Researcher: This site on heat shock protein C from Advenella incenata mixes exposed aromatic rings with charged side chains. How does a minibinder cover the rings while satisfying the charges?

The target sequence is: MNSWRPFCLAEQTYELTHLDKYVHTYVQPAKGDNPERKYVVEISFSLHCFTRGPESGESTKTPYAYSDAKETRIFDTRRYELSKSLKTIVEQLPMSACFHTNHSTYFSIKHINEQGVVEDYEIYFSVSKPAGRDSKLQIFVITAYPRDREYTNKPAGRRNKKINFFVILNNVLQGKATRPAP

The starting binder, with two helices, is: DEDEDDLRRRIGRLFDRVMQDFDRRWRRRGGRFSSSEEYNRAYDKMFDKFEREMDKIMNEYERRQRRKRRQQ

Backbone model:
């Protein structure tokens, strides 16, 4: 999806342009004999970043219904408000602990807010390069789910192995599988 | 690609369903945990379940892609 139409409820408008598809350039600094590298990446966000699925028996004929071409979901103000941080989080991936999944092009991060009772944020994303000589690397945020932080006394580490974000980008450019370590 | 878009939507729905079921279960218990460590262990087990279900979805997708290549 290239752009997200605003969600409108009564007279209130919730802009979603912070989740529009855009291009970002990541800069990997020079290190030793390795020169600086730039990665031009197209970033896009799923409908799931600001909506929830309907609960069992819940009608999708609610004023909170939000549809794209393929599905209707329920606009969720809690997920919407948290989604305002997603652009910054994704641009800061080089500074983040990224974690392997069981699948070579799918990765997660856990974003932890230090402010009061603000929820931890579990982000699941893919990195790919479409066929074509001039195609850009793509990051797609599949979902971003708030974790209830009230019951943790500090952020829990993930059990999956960490991987550096620039290693992810370089492996995808080379067509190399990114594997979790045993 | 339409198949990749469908895959991503399935993964998103799976993740949300698993997380929503977890939250509903704990809300029903009044959010009563003996410790944050108990909560984190339960959350990690639920995430492991998500990964196992995702493996099934990915296997189906990969079989579909292999069939398409053979038909071309």
């Amino acid at each position: 999806m290239n752009s997200w139409r605003p969600f409108c409820l009564a007279e209130q408008t919730y802009e979603l342009t912070h989740l529009d598809k855009y291009v970002h350039t990541y800069v990997q600094p020079a290190k030793g004999d390795n020169p600086e590298r730039k990665y031009v990446v197209e970033i896009s966000f799923s409908l799931h970043c600001f909506t929830r699925g309907p609960e069992s028996g819940e009608s999708t004929k609610t004023p909170y219904a939000y549809s794209d071409a393929k599905e209707t979901r329920i606009f969720d103000t809690r997920r919407y408000e948290l989604s305002k941080s997603l652009k910054t989080i994704v641009e800061q991936l080089p500074m983040s602990a990224c974690f392997h999944t069981n699948h070579s092009t799918y990765f997660s991060i856990k974003h932890i807010n230090e402010q009061g009772v603000v929820e931890d944020y579990e982000i699941y994303f893919s990195v790919s390069k479409p066929a074509g000589r001039d195609s850009k690397l793509q990051i797609f945020v599949i979902t971003a789910y708030p974790r209830d932080r009230e019951y943790t006394n500090k952020p829990a580490g993930r059990r999956n192995k960490k991987i550096n974000f620039f290693v992810i980008l370089n492996n995808v450019l080379q067509g190399k599988a990114t594997r979790p370590a045993p | 690609d339409e198949d990749e878009d469908d895959l991503r939507r399935r993964i998103g729905r799976l993740f949300d369903r698993v997380m929503q079921d977890f939250d509903r279960r704990w809300r029903r218990r009044g959010g009563r945990f003996s410790s944050s460590e108990e909560y984190n262990r339960a959350y990690d087990k639920m995430f492991d379940k998500f990964e196992r279900e995702m493996d099934k979805i990915m296997n189906e997708y990969e079989r579909r892609q292999r069939r398409k290549r053979r038909q071309q």

Modeller: Substitutions probe that, each candidate being built on and compared with the baseline, the best design so far. All structures and outcomes here are computed, with modelled complexes and their interface scores standing in for measurement.

Researcher: Take D6E with D44L in the binder. D6 forms a salt bridge with target K70, and D44 grazes target R159.

Modeller: The predicted effect is strongly negative. No reliable placement emerges, so new contacts are unknown. Glutamate's extra length or leucine's lack of charge could be responsible.

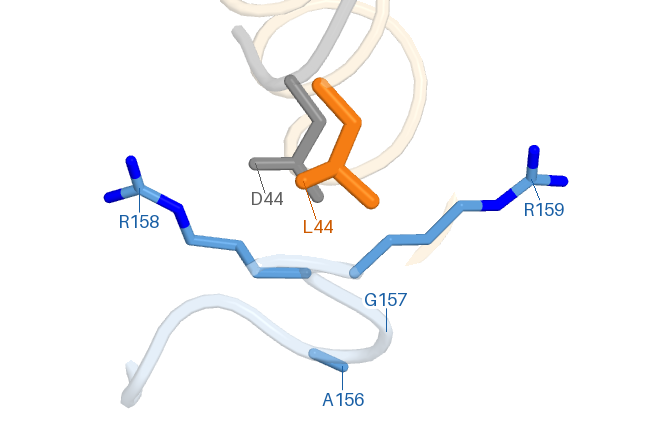
D44L beside target R158 and R159, with the old side chain gray, the new orange and target residues blue. In every panel, a dashed line is a polar contact in that particular model; the text follows the consensus of the predictions, so the two can differ.

Researcher: What about L7F and M19L? L7 brushes target Y106, while M19 rests against target Y145.

Modeller: The score is essentially unchanged. F7 finds no consistent partner and L19 keeps Y145. The binder shifts, apparently trading its I11 hydrophobic contacts for hydrogen bonds to the target backbone. The baseline stays.

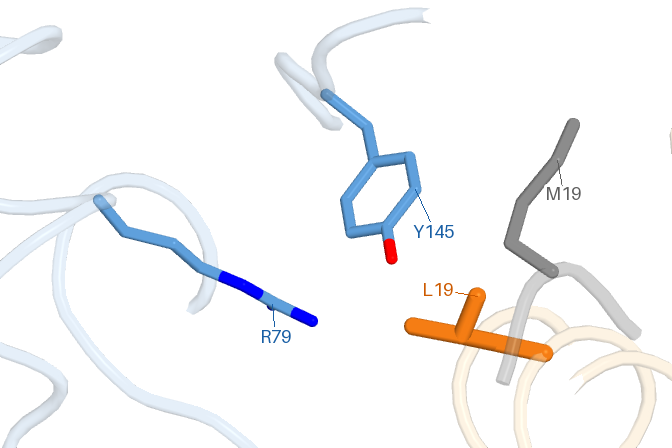
M19L near target R79 and Y145.

Researcher: And G12S with F33L? G12 just reaches target H48 and I142; F33 lies against target Y151.

Modeller: This candidate is inferior by the score. S12 hydrogen-bonds to target S46, H48 and I142, but L33 hardly reaches Y151, and binder I11 and F15 each lose a partner. The lost packing may outweigh the polar gains.

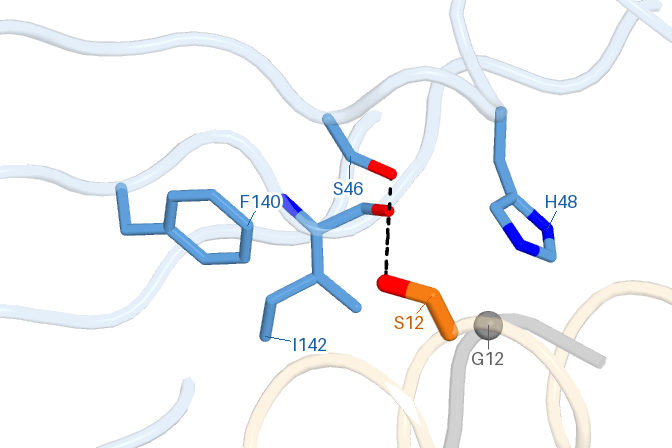
G12S among target S46, H48, F140 and I142.

Researcher: Consider Y43H and E51W. Y43 skims target E122 and R147, and E51 meets target T101.

Modeller: They are predicted to weaken binding greatly. H43 hydrogen-bonds to R147 and W51 retains T101, yet binder I11, F15 and D16 lose contacts with target Y124, E122 and T143, respectively. Tryptophan's bulk may disturb the neighbouring helix.

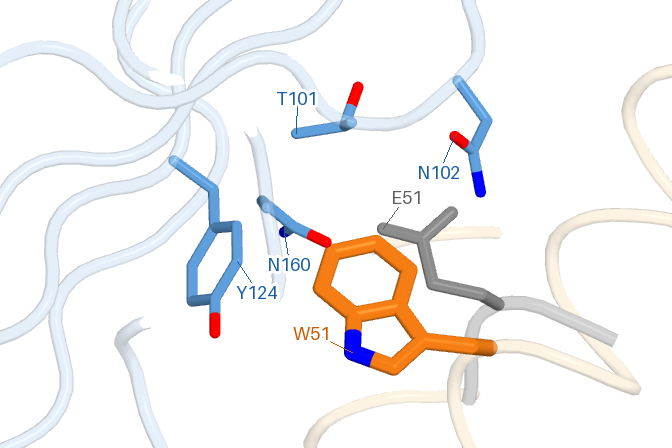
E51W near target T101, N102 and Y124.

Researcher: How do M19I and G31T fare? M19 contacts target Y145, and G31's backbone hydrogen-bonds to target Y151.

Modeller: The predicted effect is neutral, leaving the baseline in place. I19 keeps Y145, while T31 has no lasting contact. Again the binder shifts, exchanging packing for hydrogen bonds. Position 19 seems to tolerate different hydrophobic shapes.

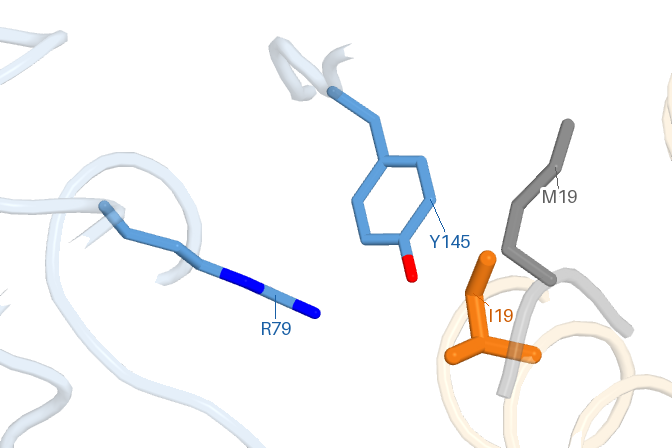
M19I beside target R79 and Y145.

Researcher: Suppose R9A accompanies F47R. R9 bridges to target D68 and E71, despite K70's like charge nearby; F47 leans on target R158.

Modeller: Predicted binding weakens sharply, and the placement is uncertain. Alanine cannot make those salt bridges, and R47 would bring positive charge toward R158; either could be costly.

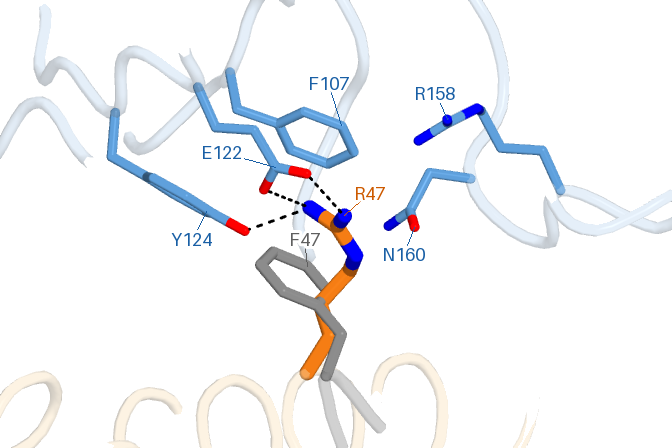
F47R near target E122, Y124 and R158.

Researcher: What of F15Y and Y43R? F15 nestles against target E122, T143 and Y145, while Y43 lightly contacts target E122 and R147.

Modeller: The predicted effect is negative. Y15 meets target Y124 and T143. R43 pairs with E122 but sits near positive R147, and binder F47 loses target R158. Repulsion may offset the new salt bridge.

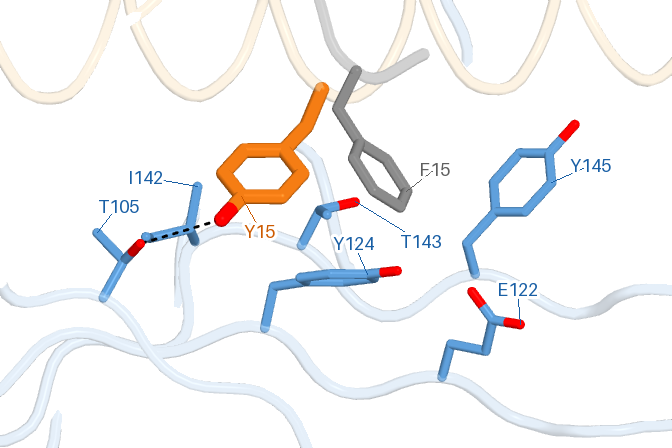
F15Y among target E122, Y124, T143 and Y145.

Researcher: Take D48H with E51M. D48 pairs with target R159, and E51 touches target T101.

Modeller: The pair is far inferior by the score, with no dependable arrangement. Removing two acids near the target's arginine-bearing loop plausibly costs electrostatic attraction.

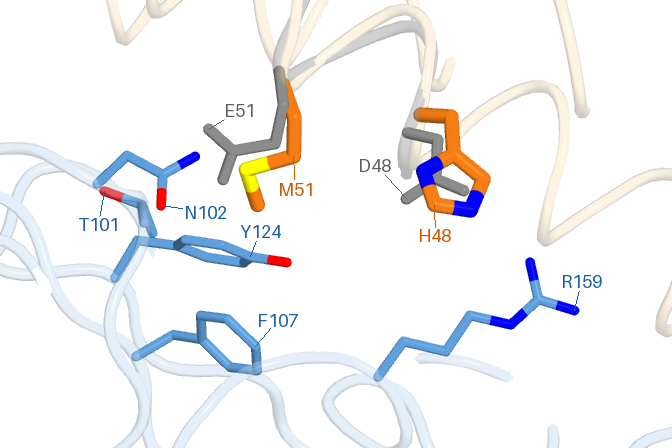
E51M and D48H near target T101, N102 and R159.

Researcher: And D6E with G12I? D6 bridges to target K70; G12 grazes target H48 and I142.

Modeller: A large weakening of binding is predicted, and the complex is unresolved. Branched isoleucine may not fit where glycine sits, but D6E appears in both this and an earlier poor candidate, so the cause is ambiguous.

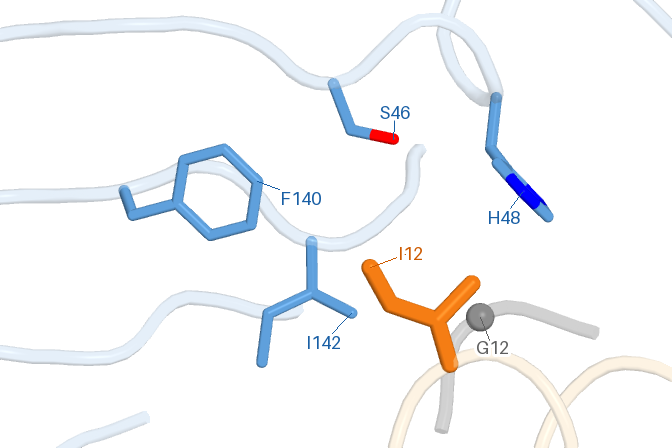
G12I beside target S46, H48 and I142.

Researcher: How about G12A and M54W? G12 only skims target H48 and I142, while M54 rests on target H103 and Y106.

Modeller: Together they are predicted to strengthen binding, and both enter the baseline. A12 fits against H48 and I142; W54 keeps methionine's partners and adds target T101 and Y124. A methyl filling a small gap and an indole covering a broad patch probably outweigh contacts lost by binder I11 and F47.

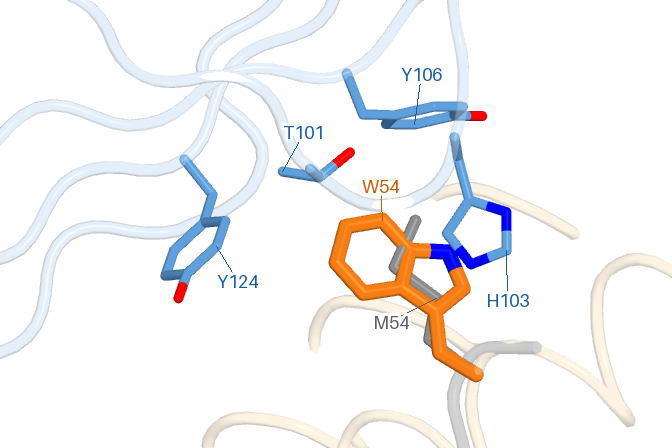
M54W among target T101, H103, Y106 and Y124.

Researcher: Consider E4F and Y39H. E4 brushes target S128; Y39 hydrogen-bonds to target R147 and contacts Y151 and T152.

Modeller: Here the predicted effect is heavily negative. H39 keeps only Y151, and F4 meets target P182. The binder shifts, breaking salt bridges from its D5, D6 and R9. The new ring may favor a position that sacrifices those pairs.

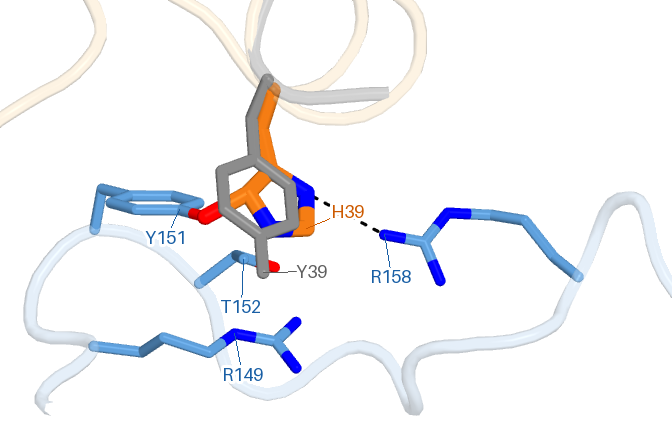
Y39H near target Y151 and T152, with the old binder overlaid on the new pose.

Researcher: What follows from N40D and W54L? N40 touches target A156, and W54 spans target T101, H103, Y106 and Y124.

Modeller: By the score, the result is inferior. D40 hydrogen-bonds to target T152, while L54 reaches only target N102 and H103. Binder F47 gains contacts, but I11, A12 and R13 lose some. Leucine is probably too small to replace the indole.

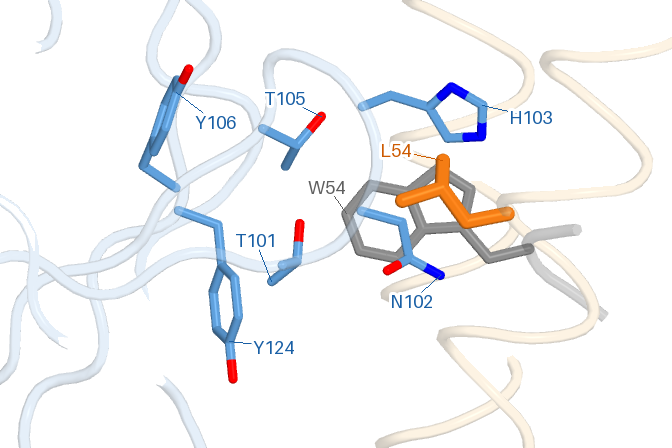
W54L near target N102, H103, Y106 and Y124.

Researcher: And F15I with M19F? F15 now contacts target Y124, T143 and Y145; M19 contacts target Y145 and R147.

Modeller: This combination is superior by the score and becomes the baseline. I15 retains Y124 and T143, while F19 spreads across target E122, Y124, Y145 and R147. Trimming position 15 may make room for a ring one helical turn along, though neither substitution is tested alone.

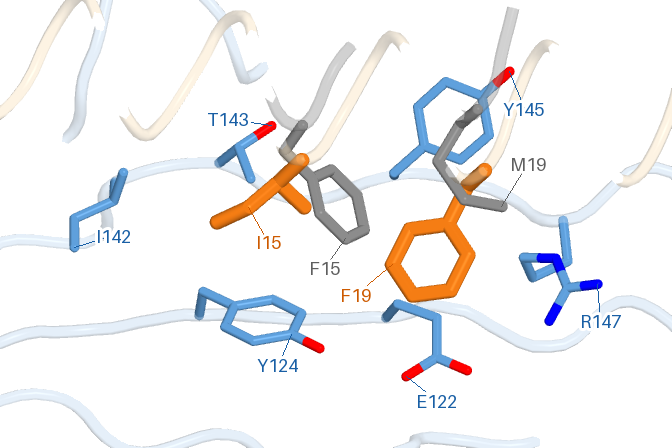
M19F and F15I among target E122, Y124, T143, Y145 and R147.

Researcher: Suppose I15D joins D16N. I15 lies against target Y124 and T143. D16 hydrogen-bonds to target H48 and T143, bridges to R73 and R79, and touches Y145.

Modeller: Binding is predicted to weaken drastically, with no trustworthy placement. Aspartate would put charge into a packed spot, while neutral asparagine cannot sustain the salt bridges.

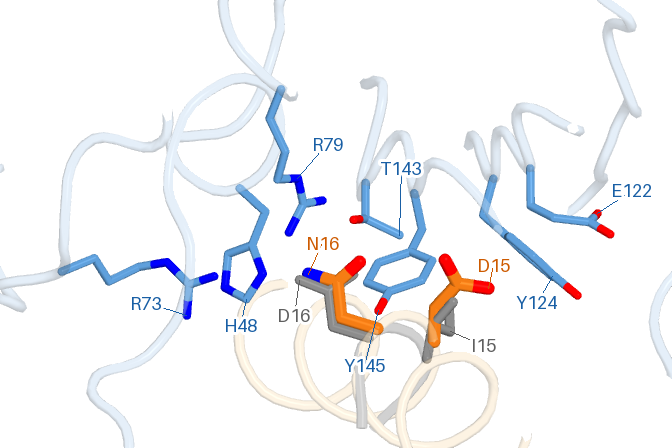
D16N and I15D near target R73, R79 and Y124, overlaid on the baseline's pose.

Researcher: What about A12N and G31H? A12 sits against target H48 and I142, and G31 grazes target E150.

Modeller: The predicted effect is severely negative, and the binder's position is undetermined. Asparagine may crowd position 12, consistent with serine and isoleucine there, although replacing the loop glycine could also matter.

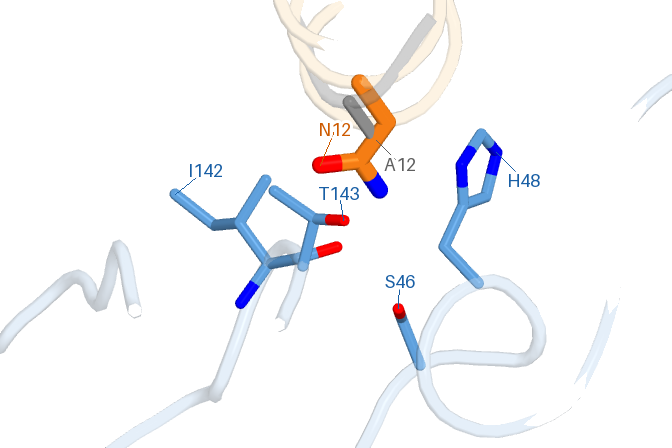
A12N near target H48 and I142, overlaid on the baseline's pose.

Researcher: Take E4K and S36D. Neither E4 nor S36 has a persistent target contact.

Modeller: The predicted effect is positive, and both are kept. K4 brushes target S128, D36 meets target P155, and binder I11 regains target I142. These modest contacts don't clearly explain the gain.

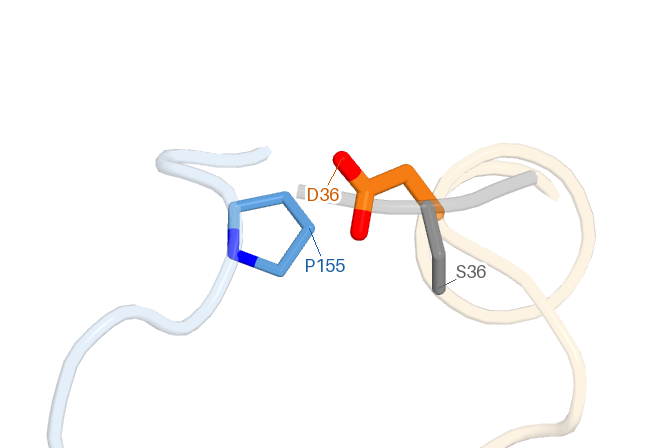
S36D beside target P155.

Researcher: Which design is best overall?

Modeller: That one, carrying E4K, G12A, F15I, M19F, S36D and M54W. It is far superior to the start by the score, with a confidently modelled interface.

Its sequence is: DEDKDDLRRRIARLIDRVFQDFDRRWRRRGGRFSSDEEYNRAYDKMFDKFEREWDKIMNEYERRQRRKRRQQ

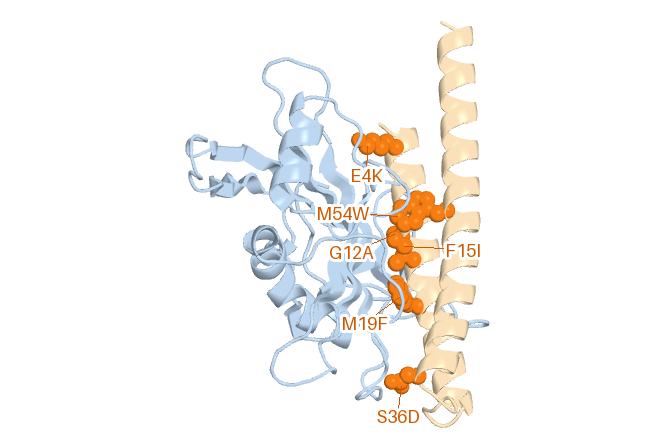
The final complex, target pale blue and binder pale orange, with side chains differing from the start as orange spheres.

Researcher: What does this target want from a binder?

Modeller: The predictions favor a hydrophobic centre with matched charges around it, though paired substitutions leave individual credit uncertain. They favor small alanine at binder position 12 against target H48 and I142, isoleucine at 15 with phenylalanine at 19 over the target's Y124 and Y145 patch, and tryptophan at 54 across target H103, Y106 and Y124.

Among the binder's charges, the predictions favor keeping D5 and D6 by target K70, R9 by target D68 and E71, D16 by target R73 and R79, and D48 and E51 by target R158. Its rings at 39, 43 and 47 line the target's loop from K154 to R158.

They argue against anything larger than alanine at 12, charge at 15, leucine in place of tryptophan at 54, arginine at 43 or 47, and giving up established salt bridges.